Designing an antibody Fv against ComGG

The target is competence protein ComGG from Bacillus subtilis.

Target sequence: QYISRCMFEKETKELYIGENLLQNGVLLSIRHVLEERKGQEGTQQFLYGRVSYYIHDTSIKEQKEINLRVSTDSGTERTAQIVFDQKQKKLLRWTE

Starting Fv, numbered sequentially along each chain: VH: QVQLVQSGAEVKKPGSSVKVSCKASGYTFSDYSISWVRQAPGQGLEYLGIISLPVGHTNYNEKFKGRVTITADKSTSTAYMELSSLRSEDTAVYYCARRDPPDDDDDDDPVVWGQGTMVTVSS VL: DVVMTQSPLSLPVTLGQPASISCRSSQSLLGSKGNTYLYWFQQRPGQSPRRLIYKVSNRDSGVPDRFSGSGSGTDFTLKISRVEAEDVGVYYCMQELRAPITFGQGTKLEIK

The predicted pose of the binder on its target:
């Protein structure tokens, strides 16, 4: 029982960390687009993990497709894709 | 010492494909992106595309639509560029280059180029 | 695509004299927080390209101080205060604000 509860708490912490990193990654990548920063990619280290993203132009000039990968310090990885419209400043899609 | 070492020169017939390798050493391969650029004899530089190893994503210059494929093997720290349906105008020196991860306040990591791979397309 | 236009395309220079290369972009290269993403590369005969200048005016490590970059918006200049024999080669401007990355046509510098 104690071991099962400890494993559940550790798994819940990992999910929360991963979700937090992903939220930060989405915000960073949107900032990159809106601030017109150089290049199509970025990487940021945080206390409990790392976020990386790549911004792809789409056939719709104002819309960017952004692929994200996050990894926790314990090695859990997650990916996501968003579509962001920089003219409307609106997140159109988020898939994991 | 950061190095990119490319595969040797190739002679190809029109309509065939070429795959150029780019072996990286001296840094953590998965932390950086690799881009590919070519230079036809007597001509300027032309961007082909990029593979982002941190994200695992590729992006290509639309000019090469459907003909270029960029891949990587993390276990051997090697990136590859394959160009298909070769034409005589694809004769060029092909370079790989390690790209700095974008941090707009920091552009300090030097761009590192491979030595170039001559690809000649002739009948 | 952002078109990068260099002039002149051929630049014969007397040894020890200054040289100046212009680059114009079809769109502003001004990006985040006032940075402008214009780069200069040198390619000596038979060698791979080498970055000289990043973000308009910053010299890369090991680049002699006789090289300087300037400009803003869409108009940029690379200057060599005193051309030396080792400066022979082709010089390219490049932009990295908008995908795809694009290069100027190149300026071939020769000693006359």
């Amino acid at each position: 029982q104690y071991i099962s509860r400890c494993m559940f708490e550790k798994e819940t912490k990992e999910l929360y960390i991963g979700e937090n990193l992903l939220q930060n990654g989405v915000l960073l990548s949107i900032r990159h687009v809106l601030e017109e920063r150089k290049g199509q990619e970025g990487t940021q280290q945080f206390l409990y993990g790392r976020v990386s993203y790549y911004i792809h132009d789409t056939s719709i000039k104002e819309q960017k497709e952004i692929n994200l990968r996050v990894s926790t310090d314990s090695g859990t990885e997650r990916t996501a894709q968003i579509v962001f419209d920089q003219k409307q400043k609106k997140l159109l899609r988020w898939t994991e | 010492q950061v190095q990119l070492v490319q595969s040797g020169a190739e002679v190809k017939k029109p309509g065939s494909s070429v795959k150029v390798s780019c072996k990286a050493s001296g840094y953590t391969f998965s932390d950086y992106s690799i881009s590919w650029v070519r230079q036809a004899p007597g001509q300027g530089l032309e961007y082909l595309g990029i593979i982002s190893l941190p994200v695992g994503h590729t992006n290509y210059n639309e000019k090469f639509k459907g003909r270029v494929t960029i891949t990587a093997d993390k276990s051997t720290s090697t990136a590859y560029m394959e160009l298909s349906s070769l034409r005589s105008e694809d004769t060029a020196v092909y370079y790989c280059a390690r790209r700095d991860p974008p941090d707009d306040d920091d552009d300090d990591d030097p761009v590192v180029w491979g030595q170039g791979t001559m690809v000649t397309v002739s009948s | 695509d952002v078109v990068m236009t260099q002039s002149p395309l051929s630049l014969p220079v007397t040894l020890g004299q200054p040289a100046s290369i212009s680059c114009r972009s079809s769109q502003s290269l001004l990006g985040s927080k006032g940075n402008t993403y214009l780069y200069w590369f040198q390619q000596r005969p038979g060698q791979s390209p080498r970055r000289l200048i990043y973000k308009v005016s910053n010299r890369d490590s090991g680049v002699p101080d006789r090289f300087s970059g300037s400009g803003s918006g869409t108009d940029f200049t690379l200057k060599i205060s005193r051309v030396e024999a080792e400066d022979v080669g082709v010089y390219y401007c490049m932009q990295e604000l908008r995908a795809p990355i694009t290069f100027g046509q190149g300026t071939k510098l020769e000693i006359k």

All structures here are computed, and every binding outcome is a prediction from a scored model of the interface, not a measurement.

Round 1 combines heavy-chain V55D and N59S in CDR-H2, and predicted binding is much weaker than for the starting design, which remains the template, the design being built on. In the template, Val55 nestles against target Ser52, Tyr53, Tyr54 and Asn67, while Asn59 lies against target Tyr54 and His56. The variant cannot be placed reliably on the target. Burying a charge in place of valine is plausibly costly, but either substitution could be responsible.

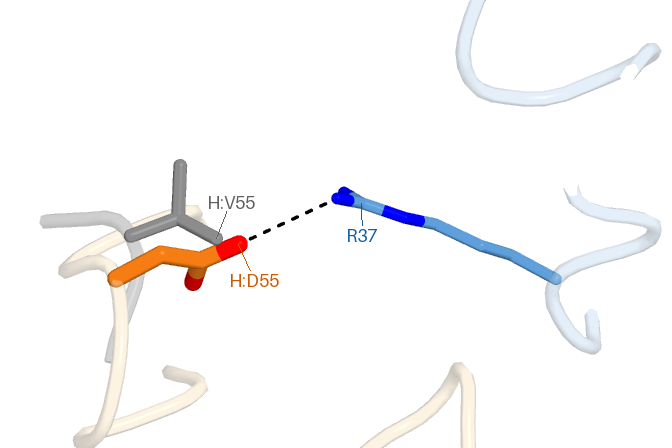
Heavy-chain V55D with target Arg37, the template overlaid on the new pose; old side chains are gray, new ones orange and target residues blue. These views use one predicted model apiece and draw its polar contacts as dashes; the text counts only contacts that most of the models share.

Round 2 pairs heavy-chain G56D with H57Y, and the result is inferior to the template by the score. In CDR-H2, Gly56 only grazes target Arg69, and His57 rests on target Tyr54. No dependable pose emerges, so lost glycine flexibility and crowding by the larger ring are only possible explanations.

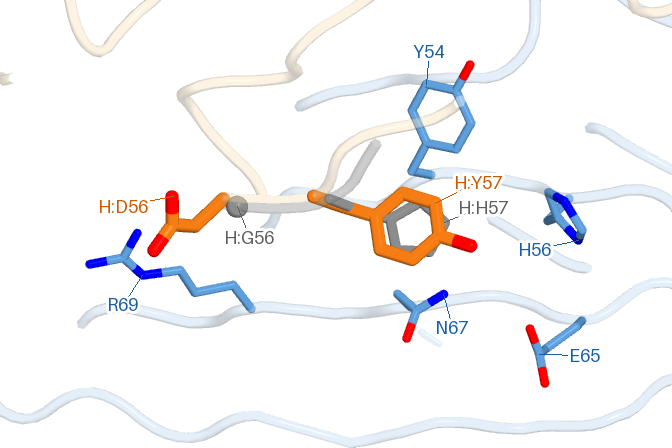
Heavy-chain G56D and H57Y with target Tyr54, His56, Asn67 and Arg69.

Round 3 makes light-chain L97Y in CDR-L3, leaving predicted binding about the same. Leu97 sits loosely beside target Glu36, Arg37, Gly39 and Gln40. Tyrosine hydrogen-bonds to the backbone of target Glu36, leans on Lys38 and pairs its own backbone with that of Gly39. These added contacts bring no clear benefit, and the substitution is not kept.

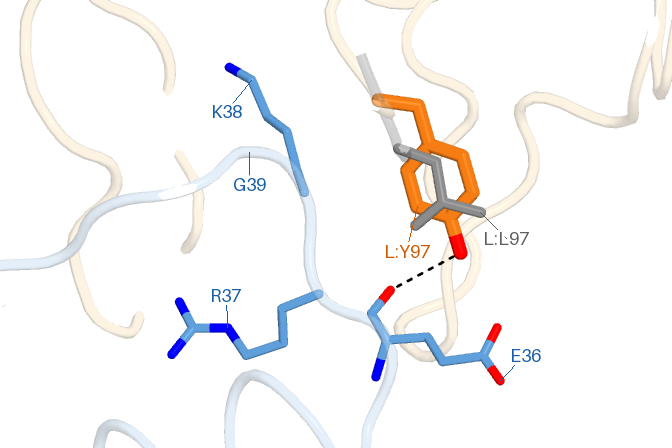
Light-chain L97Y with target Glu36, Arg37, Lys38 and Gly39.

Round 4 introduces heavy-chain N59V, which is predicted to bind far more weakly. Asparagine's fit against target Tyr54 and His56 gives way to an uncertain pose. Valine branches close to the backbone and has no polar group, so this site may need the amide's shape or polarity.

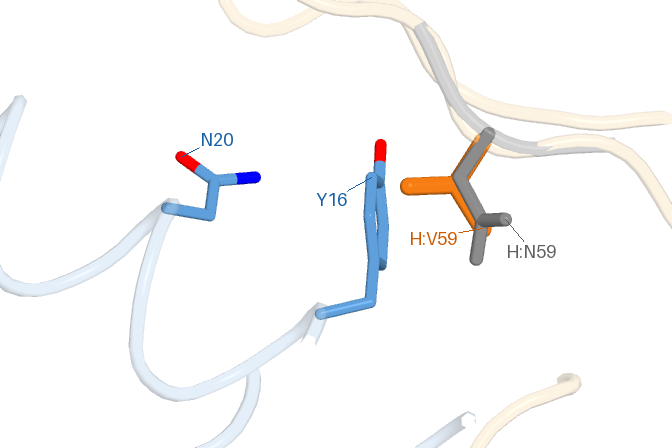
Heavy-chain N59V with target Tyr16 and Asn20, the template overlaid on the new pose.

Round 5 tries heavy-chain V55I, and the variant is far inferior by the score. Isoleucine keeps valine's hydrophobic character and adds just one carbon, yet the model no longer settles on a binding mode. The space between target Ser52, Tyr53, Tyr54 and Asn67 seems closely matched to valine.

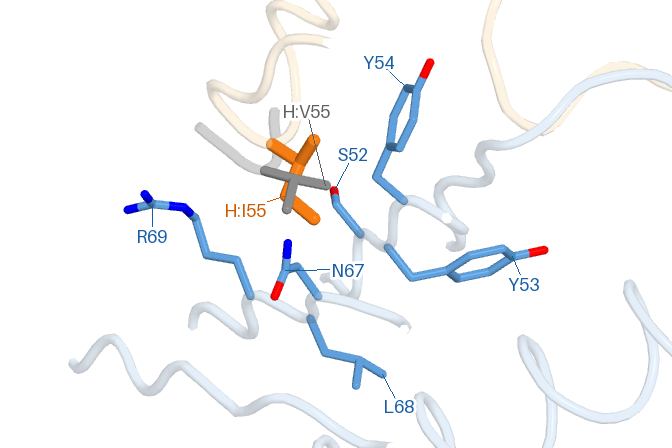
Heavy-chain V55I with target Ser52, Tyr53, Tyr54 and Asn67.

Round 6 joins heavy-chain S52V and N59S, and predicted binding is much weaker. The template's Ser52, in CDR-H2, hydrogen-bonds to target Glu41 and sits against target Tyr54. A valine side chain cannot make that bond, but with no trustworthy pose and Asn59 also replaced, the cause remains open.

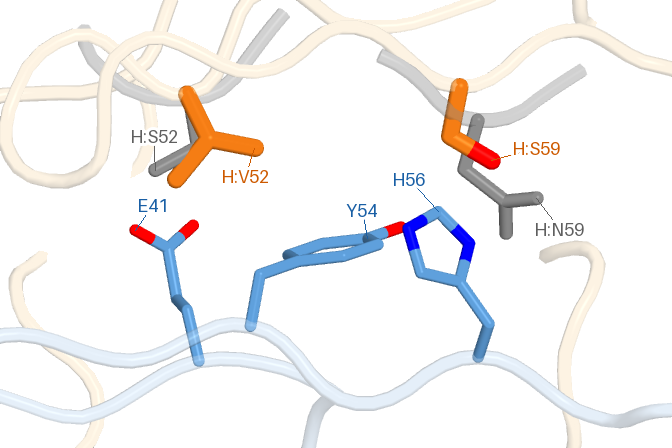
Heavy-chain S52V and N59S with target Glu41, Tyr54 and His56.

Round 7 makes light-chain Y39Q and R98M, and the design is about level with the template by the score. Position 39, in CDR-L1, only brushes target Lys38 with either side chain. In CDR-L3, methionine gives up arginine's salt bridge to target Glu36 and finds no lasting partner. That bridge may be dispensable, or small gains elsewhere may offset its loss. Neither substitution is carried forward.

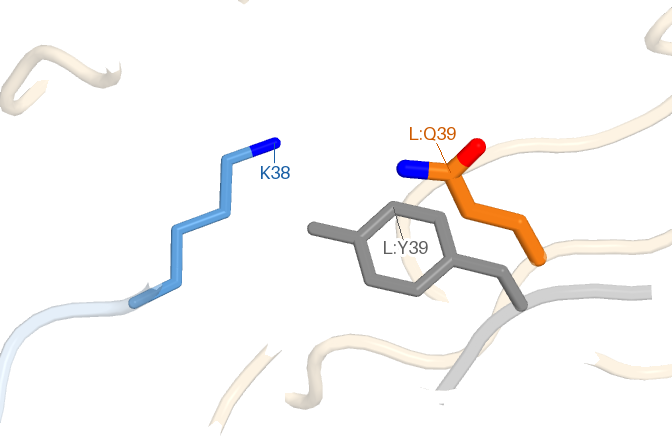
Light-chain Y39Q with target Lys38.

Round 8 tests heavy-chain V55N, which is predicted to bind much more weakly. Valine's packing around target Tyr53 and Tyr54 is replaced by no reliable arrangement. Asparagine is similar in size but polar, so this result and the isoleucine one suggest that both shape and hydrophobicity matter here.

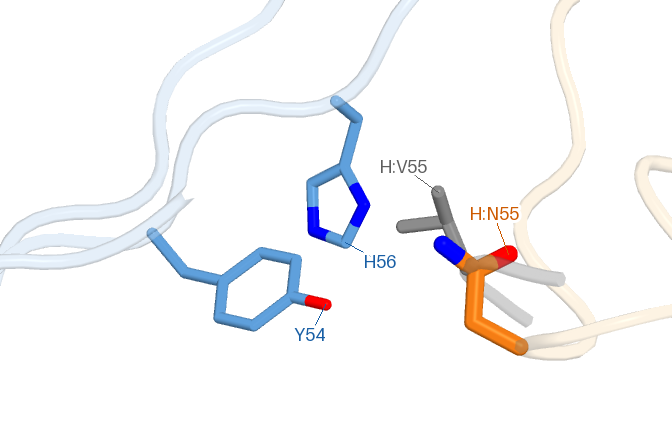
Heavy-chain V55N with target Tyr54 and His56, the template overlaid on the new pose.

Round 9 brings in light-chain L97N, and predicted binding is essentially unchanged. Like leucine, asparagine only skims target Glu36 and Arg37. Other contacts shuffle: heavy-chain Asn59 trades packing on target His56 for a hydrogen bond to Gln40, and light-chain Arg98 loses its salt bridge. The template stays as it is.

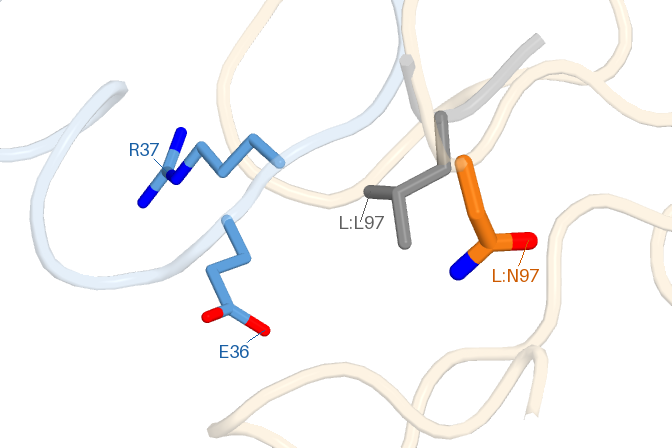
Light-chain L97N with target Glu36 and Arg37.

Round 10 makes heavy-chain P54S in CDR-H2, with a far inferior result by the score. Pro54 hardly meets target Ser52 and Arg69, and the variant has no clear pose, so direct contacts do not explain the loss. Proline's rigid ring may hold the loop in shape for neighbouring Val55.

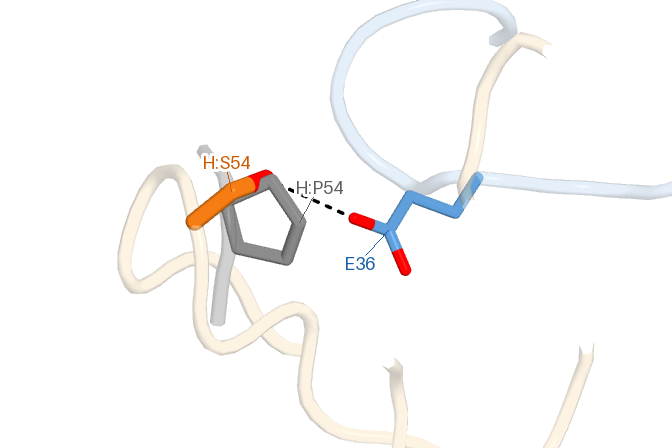
Heavy-chain P54S with target Glu36, the template overlaid on the new pose.

Round 11 tries light-chain L97H, and predicted binding is far weaker. Leucine makes only glancing contact with the target loop from Glu36 to Gln40, and the histidine variant cannot be positioned with confidence. Since tyrosine and asparagine are tolerated, neither size nor polarity alone accounts for this, and the contacts offer no answer.

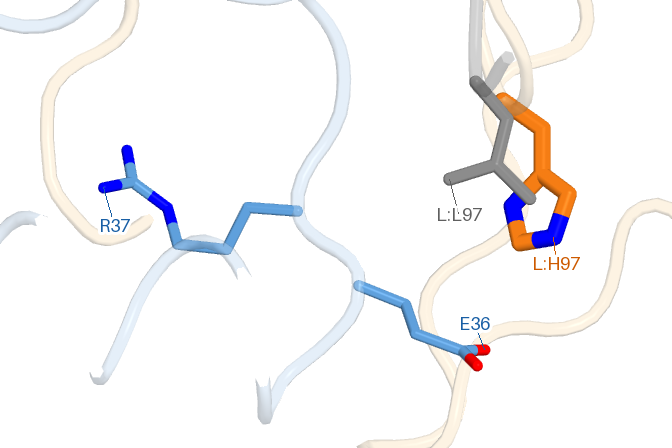
Light-chain L97H with target Glu36 and Arg37.

Round 12 introduces heavy-chain H57F, which is far inferior by the score. Histidine lies against target Tyr54, whereas phenylalanine yields no convincing complex. The substitution keeps an aromatic ring but removes its nitrogens, suggesting that a purely hydrophobic ring suits this spot poorly.

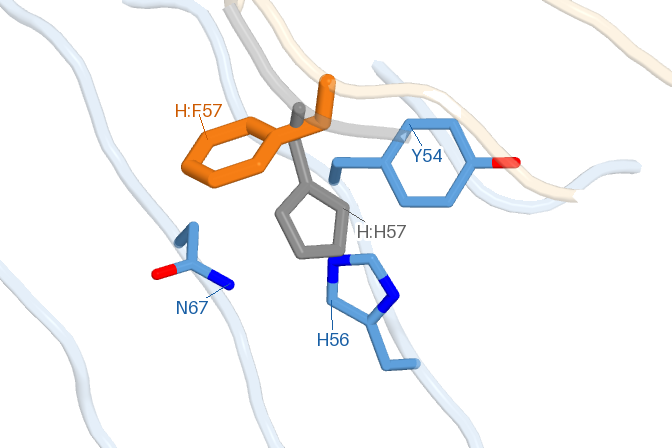
Heavy-chain H57F with target Tyr54, His56 and Asn67.

Round 13 combines heavy-chain H57Q and D103T, and the design is predicted to bind far more tightly. Gln57 keeps the contact with target Tyr54, reaches Asn67, and hydrogen-bonds to both His56 and Asn67. In CDR-H3, Asp103 grazes target Arg37, and its replacement grazes Thr43 instead. The flexible amide at 57 is the more visible explanation, but removing a charge from the very acidic CDR-H3 may also help, and neither change is tested alone. Both enter the template.

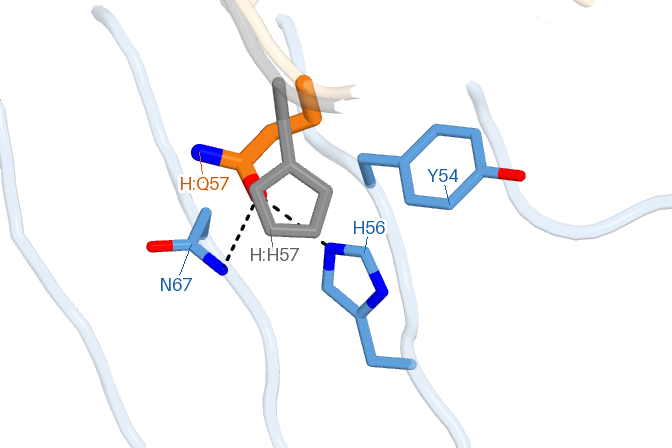
Heavy-chain H57Q with target Tyr54, His56 and Asn67.

Round 14 applies heavy-chain Q57F and P101D, and predicted binding is much weaker than for the new template. Phenylalanine cannot supply glutamine's hydrogen bonds, and aspartate replaces a CDR-H3 proline that lies along target Glu41, Gly42 and Thr43. Repulsion from Glu41 could add to the cost, though the pose is uncertain and the effects cannot be separated.

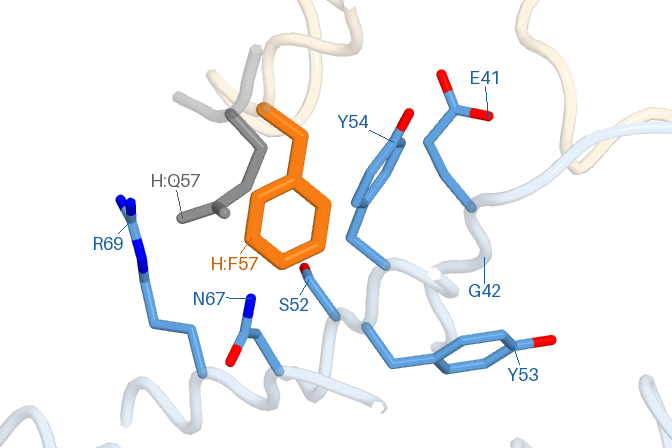
Heavy-chain Q57F with target Glu41, Tyr54 and Asn67, the template overlaid on the new pose.

Round 15 pairs heavy-chain V55Q with G56D, giving a design far inferior by the score. Gln55 stays on much of valine's patch and hydrogen-bonds to target Ser52, while Asp56 turns a faint contact with target Arg69 into a salt bridge. Across the interface, however, light-chain Ser32 loses a hydrogen bond to target Glu35, and light-chain Lys33 loses its packing and salt bridge there. The new polar contacts may come at the expense of the overall fit.

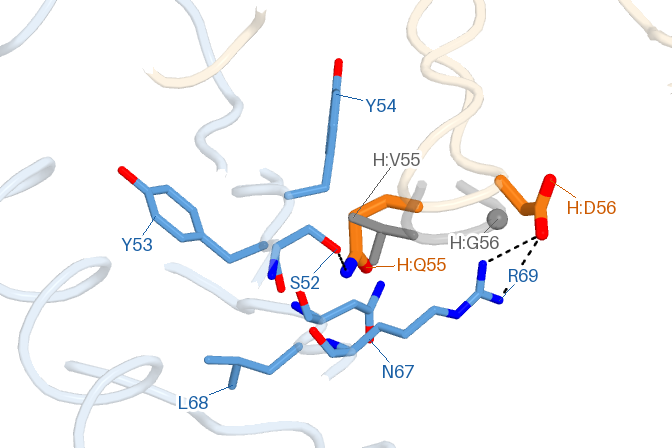
Heavy-chain V55Q and G56D with target Ser52, Tyr53, Tyr54 and Arg69.

Round 16 makes heavy-chain P102Y in CDR-H3, and predicted binding is stronger. Proline simply rests on target Glu41. Tyrosine reaches target His32 and Arg37, and its backbone hydrogen-bonds to the backbone of target Glu41 and Thr43. Proline lacks a backbone NH, so replacing it probably helps the loop pair with this target strand while the ring adds packing. Tyr102 joins the template.

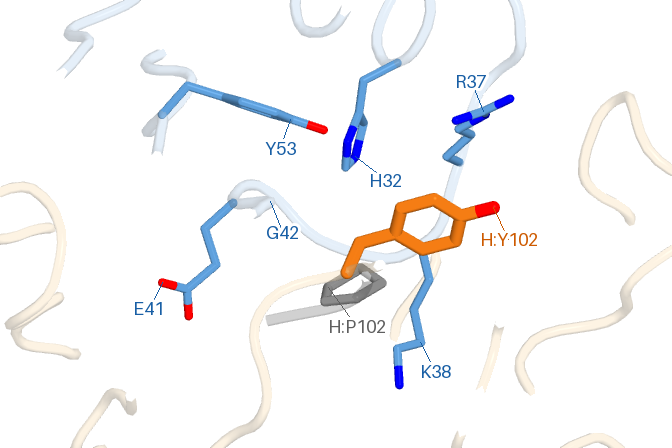
Heavy-chain P102Y with target His32, Arg37 and Glu41.

Round 17 tests heavy-chain D104Y, which is slightly superior by the score. Asp104, also in CDR-H3, forms salt bridges with target Arg31 and Arg37. Tyrosine instead lies against Leu28 and Arg31 on the target helix, hydrogen-bonds to the backbone of Leu28 and His32, and uses its own backbone to bond with target Gln44. Giving up the salt bridges may explain why the gain is small. The substitution is kept.

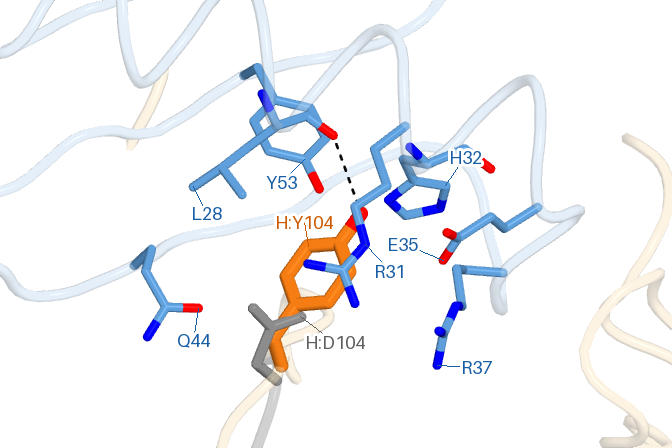
Heavy-chain D104Y with target Leu28, Arg31, His32, Arg37 and Gln44.

Round 18 combines heavy-chain P101H with light-chain S32N, and the variant is predicted to bind far more weakly. His101 retains only a trace of contact with target Thr43, where proline covers Glu41 through Thr43. Next door, heavy-chain Tyr102 loses its packing on target His32 and its hydrogen bond to Arg37. In CDR-L1, Asn32 stays near target Leu34, Glu35 and Glu36 but keeps only part of serine's hydrogen bonding. Either substitution could contribute, and both are dropped.

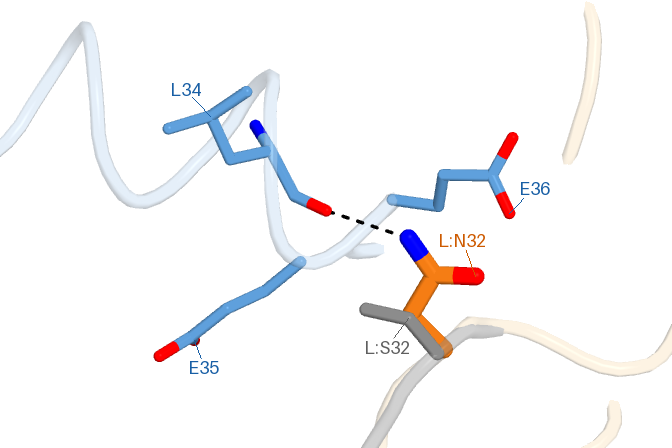
Light-chain S32N with target Leu34, Glu35 and Glu36.

The best design is the template from round 17, carrying heavy-chain H57Q, P102Y, D103T and D104Y. It is predicted to bind far more tightly than the starting Fv, with a confidently modelled interface.

Final sequence: VH: QVQLVQSGAEVKKPGSSVKVSCKASGYTFSDYSISWVRQAPGQGLEYLGIISLPVGQTNYNEKFKGRVTITADKSTSTAYMELSSLRSEDTAVYYCARRDPYTYDDDDDPVVWGQGTMVTVSS VL: DVVMTQSPLSLPVTLGQPASISCRSSQSLLGSKGNTYLYWFQQRPGQSPRRLIYKVSNRDSGVPDRFSGSGSGTDFTLKISRVEAEDVGVYYCMQELRAPITFGQGTKLEIK

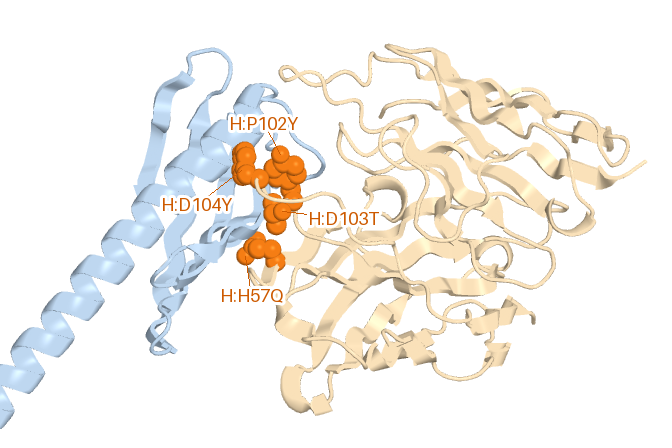
The whole final complex, with the target pale blue, the binder pale orange and side chains that differ from the start as orange spheres.

The predictions favor a closely fitted CDR-H2 on the target strands around Tyr54. On the heavy chain, that means proline at 54, compact hydrophobic valine at 55 and asparagine at 59, probably supported by serine at 52 bonding to target Glu41. Glutamine at 57 suits target His56 and Asn67, although its benefit is seen only together with heavy-chain Thr103. In CDR-H3, they favor tyrosines at 102 and 104, whose rings reach the target helix while their backbones bond to the strand from Glu41 to Gln44, with heavy-chain Pro101 probably best retained.

The light chain holds the target from Leu34 to Gln40, through residues including its own Ser32, Lys33, Tyr37 and Glu96, and no substitution tried on that chain strengthens predicted binding. The models argue against a larger or polar side chain at heavy-chain 55, serine at 54, phenylalanine at 57, valine at 59, and histidine at light-chain 97. They appear to reward an added hydrogen bond or ring only when the rest of the interface still fits.